# Editing a minibinder against a Thermoprotei phosphoesterase

The target is a phosphoesterase from Thermoprotei, possibly a single domain of it: MSKMIIGIMSDSHDNLDAIERALAVFRDSNTDMVIHLGDIISPFALAKILEFPAKIFIVLGNNDGDIYQLRELAHKAGAYIRPHMYITTISNKKFLLMHGMGNIEQTLQIVESIANSNRFDVILYGHTHRVDTRVIGRTLIINPGEVCGYLSNRKTVVTLDTETMSYRVIDL

The starting binder is: QFIFFDDDDDDDDREEQAEEKMEIFDDALEANPDNEELKRALLNLMALMIFEYFPDDDEKYEKFMRKLMRLMRRHQ

The predicted pose of the binder on its target:
């Protein structure tokens, strides 16, 4: 089983400068894979994210309206793009990748209910624009907060080491 | 035609995703029996998923829609 450093970001919207800082952080962290948990919104923002030279996995968010263009760009770059929620295995750990749904409380209820089912090692989610790093049962829950900084006082990303299951919340 | 997966995606992967998501949502609804807003949100997401995963496969579309309707009855 190989060690992976996963760069986790969400809710980047149109803040290209914050996206550039996120990618610089991921580069300095020796990131092997980037997971974007949605609300990229524009093809221009996605094109910048796709400059990162690693495997890129995208889950679509509520405000990702240019779905055709986003899919075409991701496909051309060899990145993965999936609807709002996706189940996958990374480094022999079972991951749930999701954006969120409804309001903040509905999103938290869904995430917490799924974590309590003990079906996953890690749940990654976005949408709330707020950092969340918790363990419920055996499940590590990570919301990286927002890259864009429009709704909170913070612009953040998270890196996760899949060998140690340790993470870092990094302010941009 | 609306396609979220590229042409190389395996039909078995989409079916496996749908089956596991049904189980996850069933568990979430059982844990939150009195939350009608959560119930509607999860069921709408499942309906959208079924439509997006199986737009041209009537048999699988009908299979998963029947599963969804059974899940709705279990949690009414």
């Amino acid at each position: 089983m190989s060690k992976m450093i996963i760069g986790i970001m969400s809710d980047s919207h149109d803040n290209l400068d914050a996206i550039e800082r996120a990618l610089a952080v991921f580069r300095d962290s020796n990131t092997d894979m980037v997971i974007h948990l949605g609300d990229i919104i524009s093809p221009f923002a996605l094109a910048k994210i796709l400059e990162f030279p690693a495997k890129i996995f995208i889950v679509l968010g509520n405000n990702d309206g240019d779905i055709y263009q986003l899919r075409e760009l991701a496909h051309k770059a060899g990145a993965y793009i999936r609807p709002h929620m996706y189940i996958t295995t990374i480094s022999n750990k079972k991951f749930l990748l999701m954006h969120g749904m409804g309001n903040i409380e509905q999103t938290l209820q869904i995430v917490e209910s799924i974590a309590n089912s003990n079906r996953f090692d890690v749940i990654l989610y976005g949408h709330t624009h707020r950092v969340d790093t918790r363990v419920i049962g055996r499940t590590l829950i990570i919301n990286p907060g927002e890259v864009c900084g429009y709704l909170s006082n913070r612009k953040t990303v998270v890196t996760l080491d899949t060998e140690t299951m340790s993470y870092r919340v990094i302010d941009l | 035609q609306f396609i979220f997966f590229d042409d190389d995606d395996d039909d078995d992967d989409r079916e496996e995703q749908a089956e596991e998501k049904m189980e996850i949502f069933d568990d979430a609804l059982e844990a939150n029996p009195d939350n009608e807003e959560l119930k509607r949100a999860l069921l709408n997401l499942m309906a959208l998923m079924i439509f997006e995963y199986f737009p041209d496969d009537d048999e699988k579309y009908e299979k998963f829609m029947r599963k969804l309707m059974r899940l709705m009855r279990r949690h009414q």

All structures here are computed, and each effect on binding comes from calculation rather than experiment.

## Round 1: M49I/E52F

What does M49I/E52F do for the starting binder? Predicted affinity rises sharply, and this design becomes the incumbent.

Both positions lie in the binder's second helix. M49 has no stable partner, whereas I49 rests against the target's M85. E52 only grazes the target's P83, while F52 lies against its I67, P83 and H84. Nonpolar side chains plausibly suit this largely hydrophobic patch, though the two edits' shares cannot be separated.

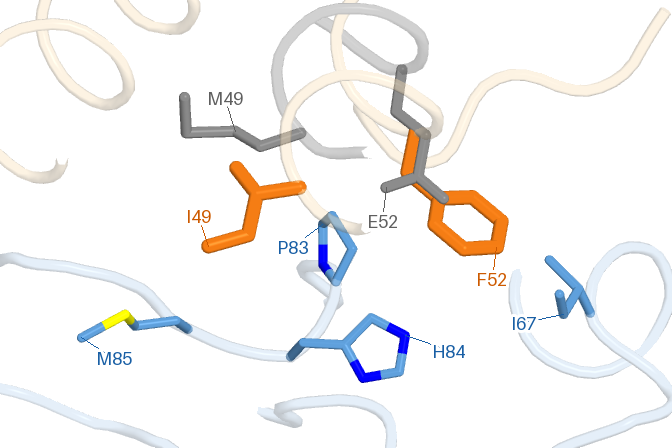
M49I/E52F beside the target's I67, P83, H84 and M85, with old side chains in gray, new ones in orange and target residues in blue. The close-ups each come from a single predicted structure, whose polar contacts are dashed; the text follows the consensus of the predictions, so the two can differ.

## Round 2: F5G/D6L/L48K

How does F5G/D6L/L48K compare with the incumbent? It is predicted to bind far more weakly and is dropped.

In the binder's strand, F5 covers the target's R82 and P83, but glycine only brushes its I81. The binder's new L6 reaches the target's I81 and R82, K48 loses leucine's contact with the target's H84, and the pose shifts. Removing the aromatic ring and loosening the strand may outweigh anything L6 adds.

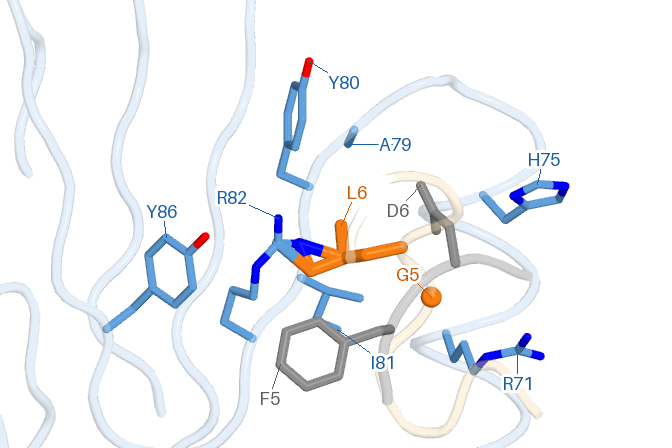
F5G/D6L with target residues including Y80, I81 and R82.

## Round 3: D6P/L42A

What follows from D6P/L42A? The predicted effect is positive, and both edits join the incumbent.

In the loop after the binder's strand, D6 has no lasting contact and P6 only skims the target's R71. In the second helix, L42 touches the target's I110, while A42 meets its M101, which the binder's F25 now reaches too. Proline may steady the loop, or alanine may let the helices settle more snugly.

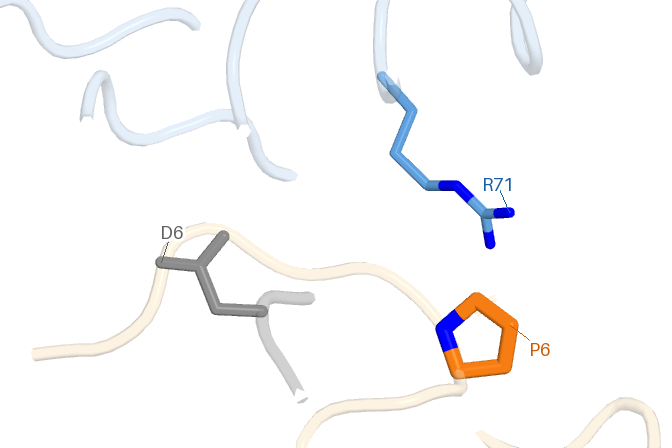
D6P near the target's R71, with the old binder laid onto the new pose.

## Round 4: F2Q/P6Q/I24R

How does the binder respond to F2Q/P6Q/I24R? The change is predicted to be severely damaging, so the incumbent stays.

The variant cannot be placed reliably on the target. The binder's F2 and P6 make little contact in the incumbent, but I24, in the first helix, nestles among the target's M85, I114 and F120. A long, charged arginine in that hydrophobic site is the likeliest cause, though it is not tested alone.

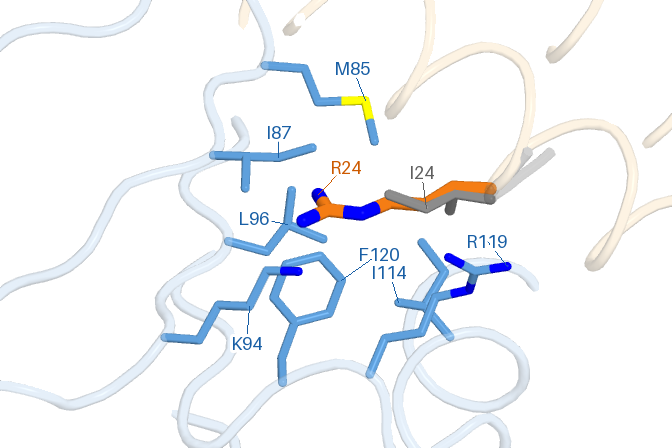
I24R among the target's M85, I87, I114 and F120, with the variant laid onto the earlier pose.

## Round 5: I3E/L45T

Where does I3E/L45T leave the design? Predicted affinity falls steeply, and neither edit is kept.

The binder's strand residue I3 leans on the target's H75, while E3 finds no partner. In the second helix, L45 spans the target's H84 and M101, but the smaller, more polar threonine retains only M101. The pose moves, and the binder's F5 leaves the target's L60 and P83. Either loss of nonpolar surface could be responsible.

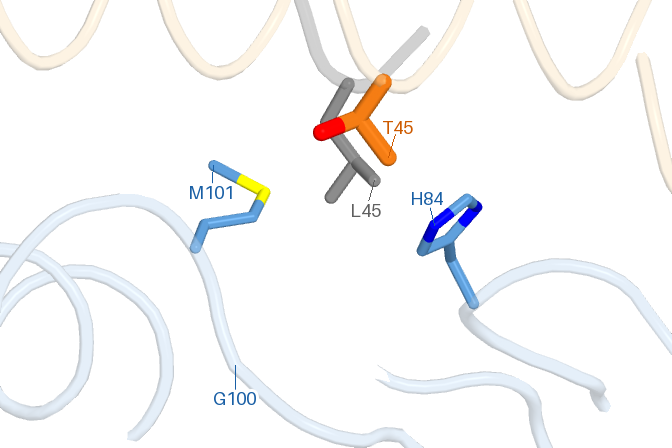
L45T beside the target's H84, G100 and M101.

## Round 6: Q17L/D27E/E37F

What comes of Q17L/D27E/E37F? It is expected to be a much weaker binder and is set aside.

Q17, in the binder's first helix, lies against the target's Y86 and I87 and hydrogen-bonds to the I87 backbone. Leucine cannot make that bond and only grazes the target's R82. The binder's E27 preserves the salt bridge to the target's R119, and F37 trades a backbone hydrogen bond to the target's Q106 for packing against its Q106, Q109 and I110. The pose shifts, perhaps because Q17 helps hold it in register.

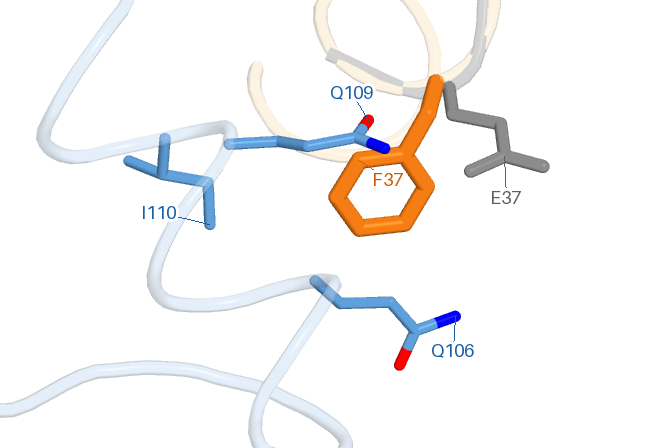
E37F beside the target's Q106, Q109 and I110, with the old binder laid onto the new pose.

## Round 7: F2E/D7P/L48D

What is the effect of F2E/D7P/L48D? The predicted effect is strongly negative, and the incumbent stands.

The binder's loop residues F2 and D7 have no stable partners beforehand. In an altered pose, E2 skims the target's S91 and P7 makes a backbone hydrogen bond to its R82. However, the binder's D48 gives up the target's H84, and F5 leaves the target's L60, R82 and P83. A short, charged aspartate may be a poor substitute for leucine against the histidine ring.

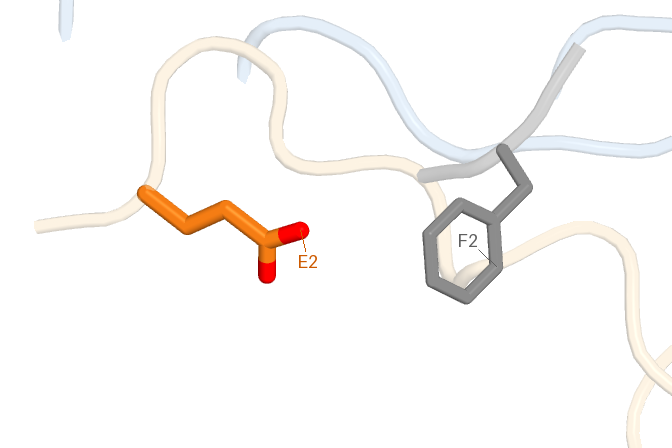
F2E, with the old binder laid onto the new pose and no target residue close enough to draw.

## Round 8: F2E/L45T

How does F2E/L45T fare? It is predicted to bind much more weakly and is not carried forward.

Binder position 2 has no steady contact with either side chain. As in round 5, T45 keeps the target's M101 but loses its H84, the pose changes, and the binder's F5 is displaced. The repetition casts suspicion on threonine, although F2E also appears in round 7.

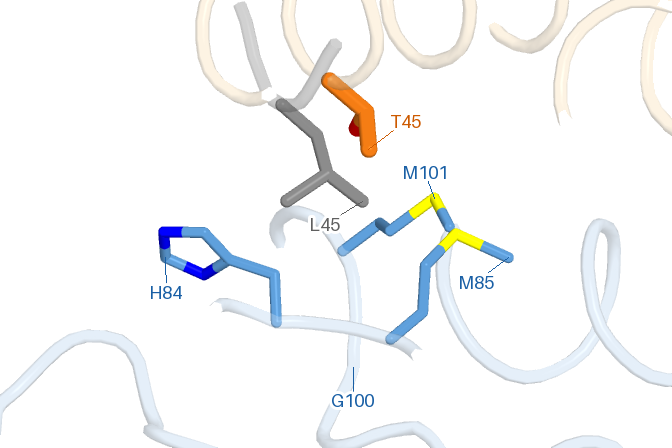
L45T with the target's H84, M85, G100 and M101.

## Round 9: D27N/L38I/A42D

What happens with D27N/L38I/A42D? Predicted affinity drops a long way, leaving the incumbent in place.

No dependable model of the complex emerges, so any explanation rests on the old contacts. Asparagine lacks the charge that the binder's D27 pairs with the target's R119. The binder's L38 and A42 both touch the target's M101, where isoleucine would change the fit and aspartate would press a charge against a nonpolar side chain.

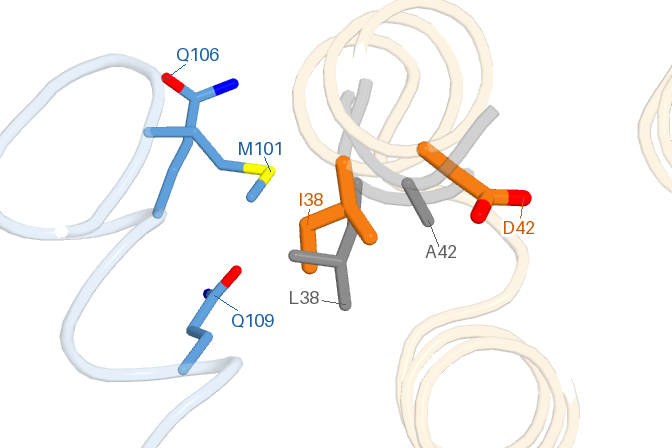
L38I/A42D near the target's M101, Q106 and Q109.

## Round 10: F4L/I24L

What difference does F4L/I24L make? The pair is predicted to be tolerated, with no clear gain, and is not adopted.

The binder's F4 hardly reaches the target's I81, whereas L4 meets its Y68 and forms a backbone hydrogen bond with its R71. The binder's L24 keeps the target's I114 and F120 and exchanges M85 for R119. Set beside round 4, this suggests that position 24 needs hydrophobic character more than one exact shape.

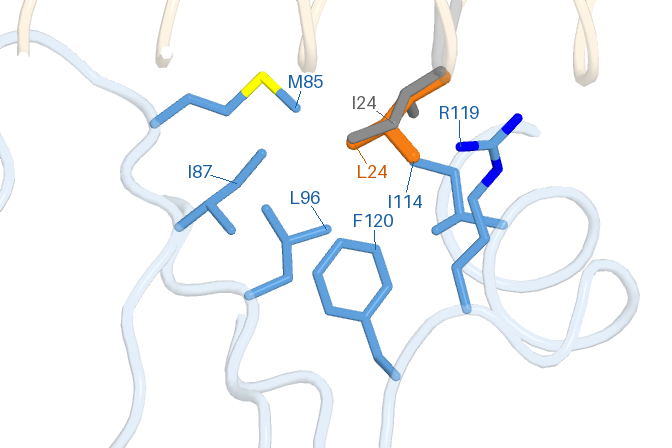
I24L among the target's M85, I114, R119 and F120.

## Round 11: E23S/F25V/F52I

How does E23S/F25V/F52I measure up? It is expected to be a weaker binder, so the incumbent remains.

The binder's S23 replaces a salt bridge to the target's R119 with hydrogen bonding. F25, in the first helix, touches the target's M85, M101 and I110, none of which valine holds. The binder's I52 keeps the target's P83 but loses I67 and H84, and the pose shifts. The smaller side chains probably cannot cover what the rings do.

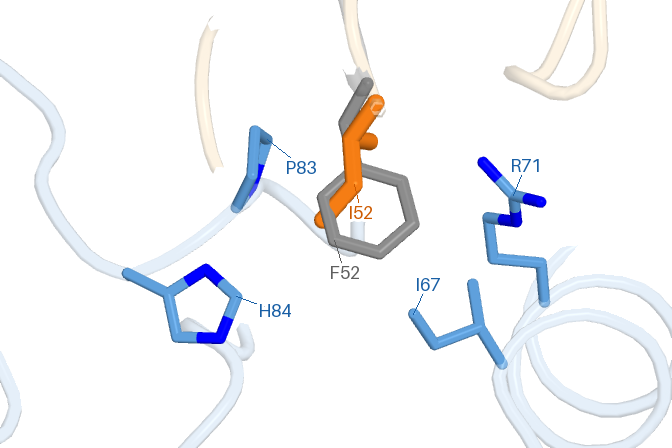
F52I beside the target's I67, R71, P83 and H84.

## Round 12: D13A/F25N

What does D13A/F25N bring? These edits are predicted to be highly damaging and are discarded.

The modelled placement becomes too uncertain to read contacts from. Alanine cannot make the hydrogen bond from the binder's D13 to the target's Y86. Asparagine puts a small polar group where F25 meets the target's nonpolar M85, M101 and I110. Together with round 11, this hints that position 25 needs hydrophobic bulk.

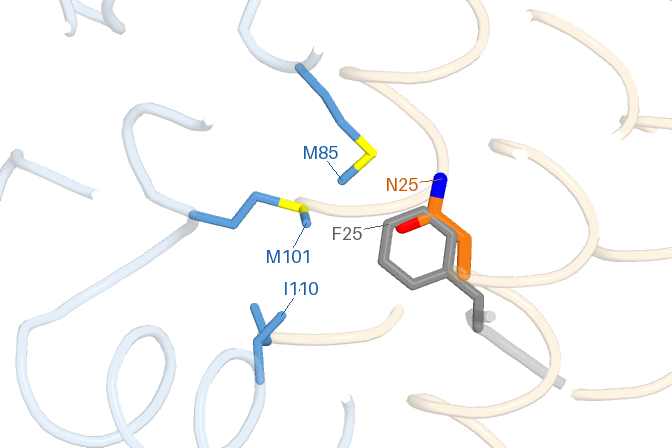
F25N near the target's M85, M101 and I110.

## Round 13: D9L/K21L/N32F

What results from D9L/K21L/N32F? The variant is predicted to bind more tightly and becomes the incumbent.

In a binder loop, L9 lies along the target's R82, where D9 had no stable contact. In the first helix, L21 gives up lysine's hydrogen bond to the target's M85 backbone but sits against both M85 and I87. Between the helices, F32 trades a hydrogen bond to the target's S113 for packing on Q109 and S113.

The binder's D8 also gains a salt bridge to the target's R82. Added nonpolar contact plausibly helps, but no single edit can take the credit. The binder's D13 loses its bond to the target's Y86, suggesting that bond is dispensable.

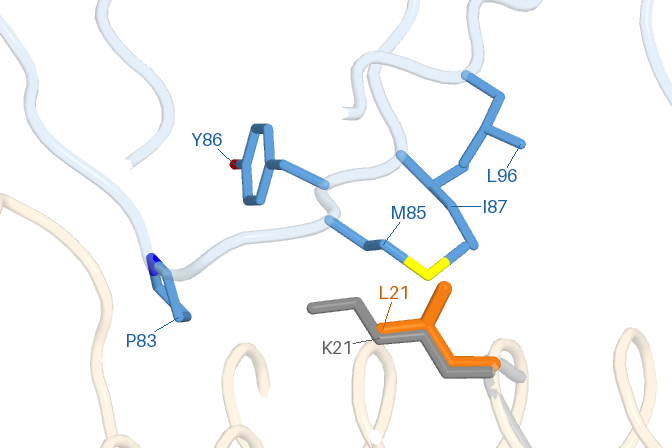
K21L with target residues including M85, Y86 and I87.

## Round 14: F2E/D7P

How does F2E/D7P affect the incumbent? Predicted affinity is about unchanged, and the pair is not retained.

Neither original binder residue has a steady partner. E2 now brushes the target's R71, and P7 rests against its R71 and H75, without evident benefit. This points toward L48D in round 7 and L45T in round 8 as the harmful edits, although the incumbent has changed since then.

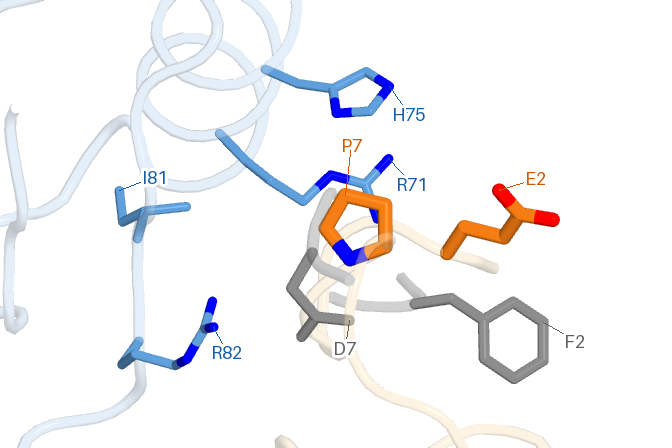
F2E/D7P near the target's R71, H75, I81 and R82.

## Round 15: D7N/L9F

What does D7N/L9F do to binding? The predicted effect is neutral, so the incumbent is kept.

Binder position 7 stays out of steady contact. F9 lies against the target's R82, as leucine does, and extends to its Y86. Either hydrophobic side chain seems able to cover the nonpolar stem of that arginine.

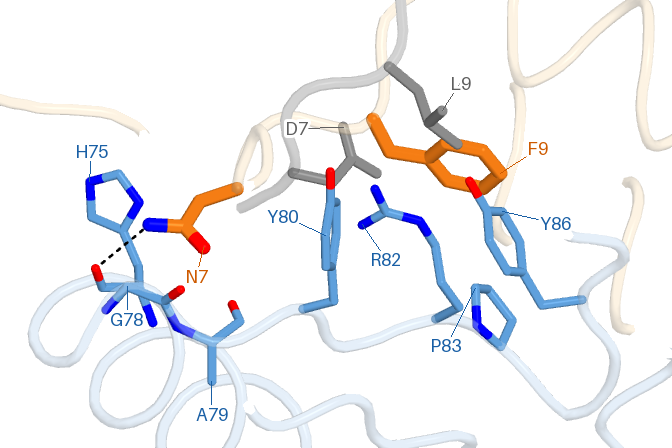
L9F/D7N with target residues including Y80, R82 and Y86.

## Round 16: Q17I/A28Q/A31R

How does Q17I/A28Q/A31R turn out? Predicted affinity falls, and the edits are left behind.

All three lie in the binder's first helix. I17 still touches the target's Y86 and I87 but loses the hydrogen bond to the I87 backbone. Q28 stays against the target's S113 without alanine's backbone hydrogen bond, and R31 only grazes the target's N116, where alanine grazed S113. The pose shifts, as in round 6, again suggesting a positioning role for Q17, though added bulk at 28 could also matter.

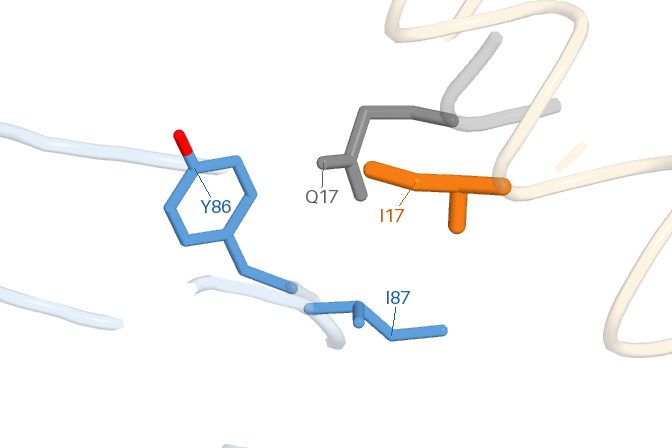
Q17I beside the target's Y86 and I87.

## Round 17: L45V/L48R

What is the result of L45V/L48R? It is predicted to bind about as tightly as the incumbent, which stays.

The binder's V45 retains the target's M85 and M101 but loses H84. R48 keeps leucine's contact with the target's H84, which lysine and aspartate did not, and hydrogen-bonds to the target's N62 backbone. Position 48 can therefore carry a charge. Valine resembles threonine in size, so threonine's polarity may explain the earlier losses, unless R48 is compensating here.

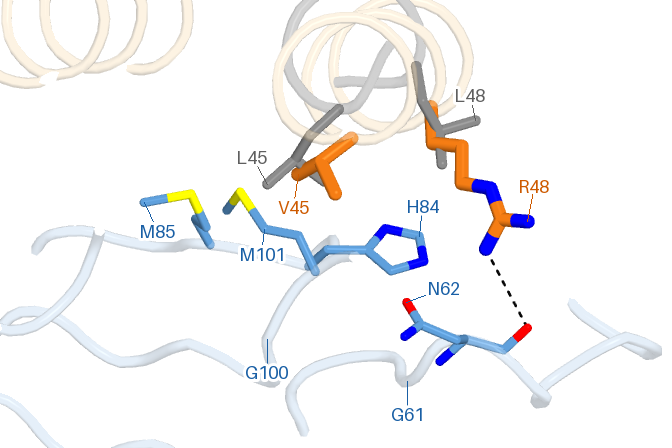
L45V/L48R with target residues including N62, H84, M85 and M101.

## Round 18: I3L/F4L

What does I3L/F4L change? The edits are predicted to be tolerated without benefit and are not taken up.

In the binder's strand, I3 only skims the target's I67, and L3 has no lasting contact. F4 lies against the target's R71, while L4 meets it through a backbone hydrogen bond. As in round 10, position 4 does not seem to need a ring.

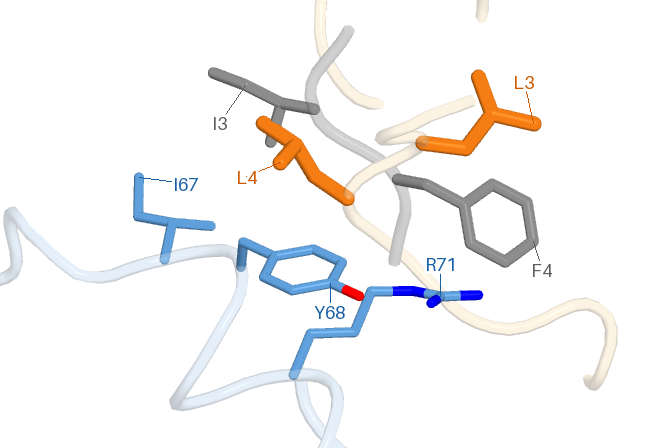
I3L/F4L near the target's I67, Y68 and R71.

## What this target wants from a binder

The best design comes from round 13 and carries D6P/D9L/K21L/N32F/L42A/M49I/E52F. Its interface is modelled with confidence, and it is expected to be a much stronger binder than the start.

Its sequence is: QFIFFPDDLDDDDREEQAEELMEIFDDALEAFPDNEELKRAALNLMALIIFFYFPDDDEKYEKFMRKLMRLMRRHQ

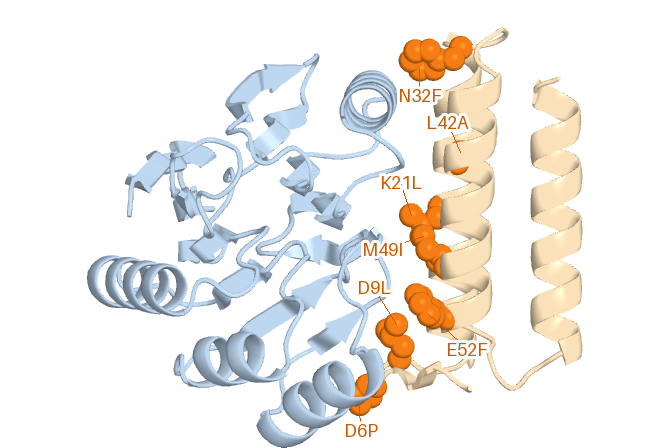
The final complex, with the target in pale blue, the binder in pale orange and side chains that differ from the start as orange spheres.

Because edits come in groups, preferences at single positions are inferences. The predictions favor broad nonpolar coverage of the target's P83, H84, M85, I87 and M101. On the binder, that means phenylalanine at 5, 25 and 52, aliphatic side chains at 21, 24, 45 and 49, and a small nonpolar residue at 42. Position 48 does best with a side chain that stays against the target's H84, as leucine and arginine do.

Around this core, the predictions favor hydrophobic residues at binder positions 9 and 32 and keeping Q17 for its hydrogen bond to the target's I87 backbone. The best design also pairs the binder's D8, E20 and D27 with the target's R82, K94 and R119, respectively. Binder positions 2, 4 and 7 appear permissive.

The predictions argue against shrinking the rings at binder positions 5, 25 and 52, placing polar or charged groups at 24, 25, 42 or 45, and putting aspartate at 48.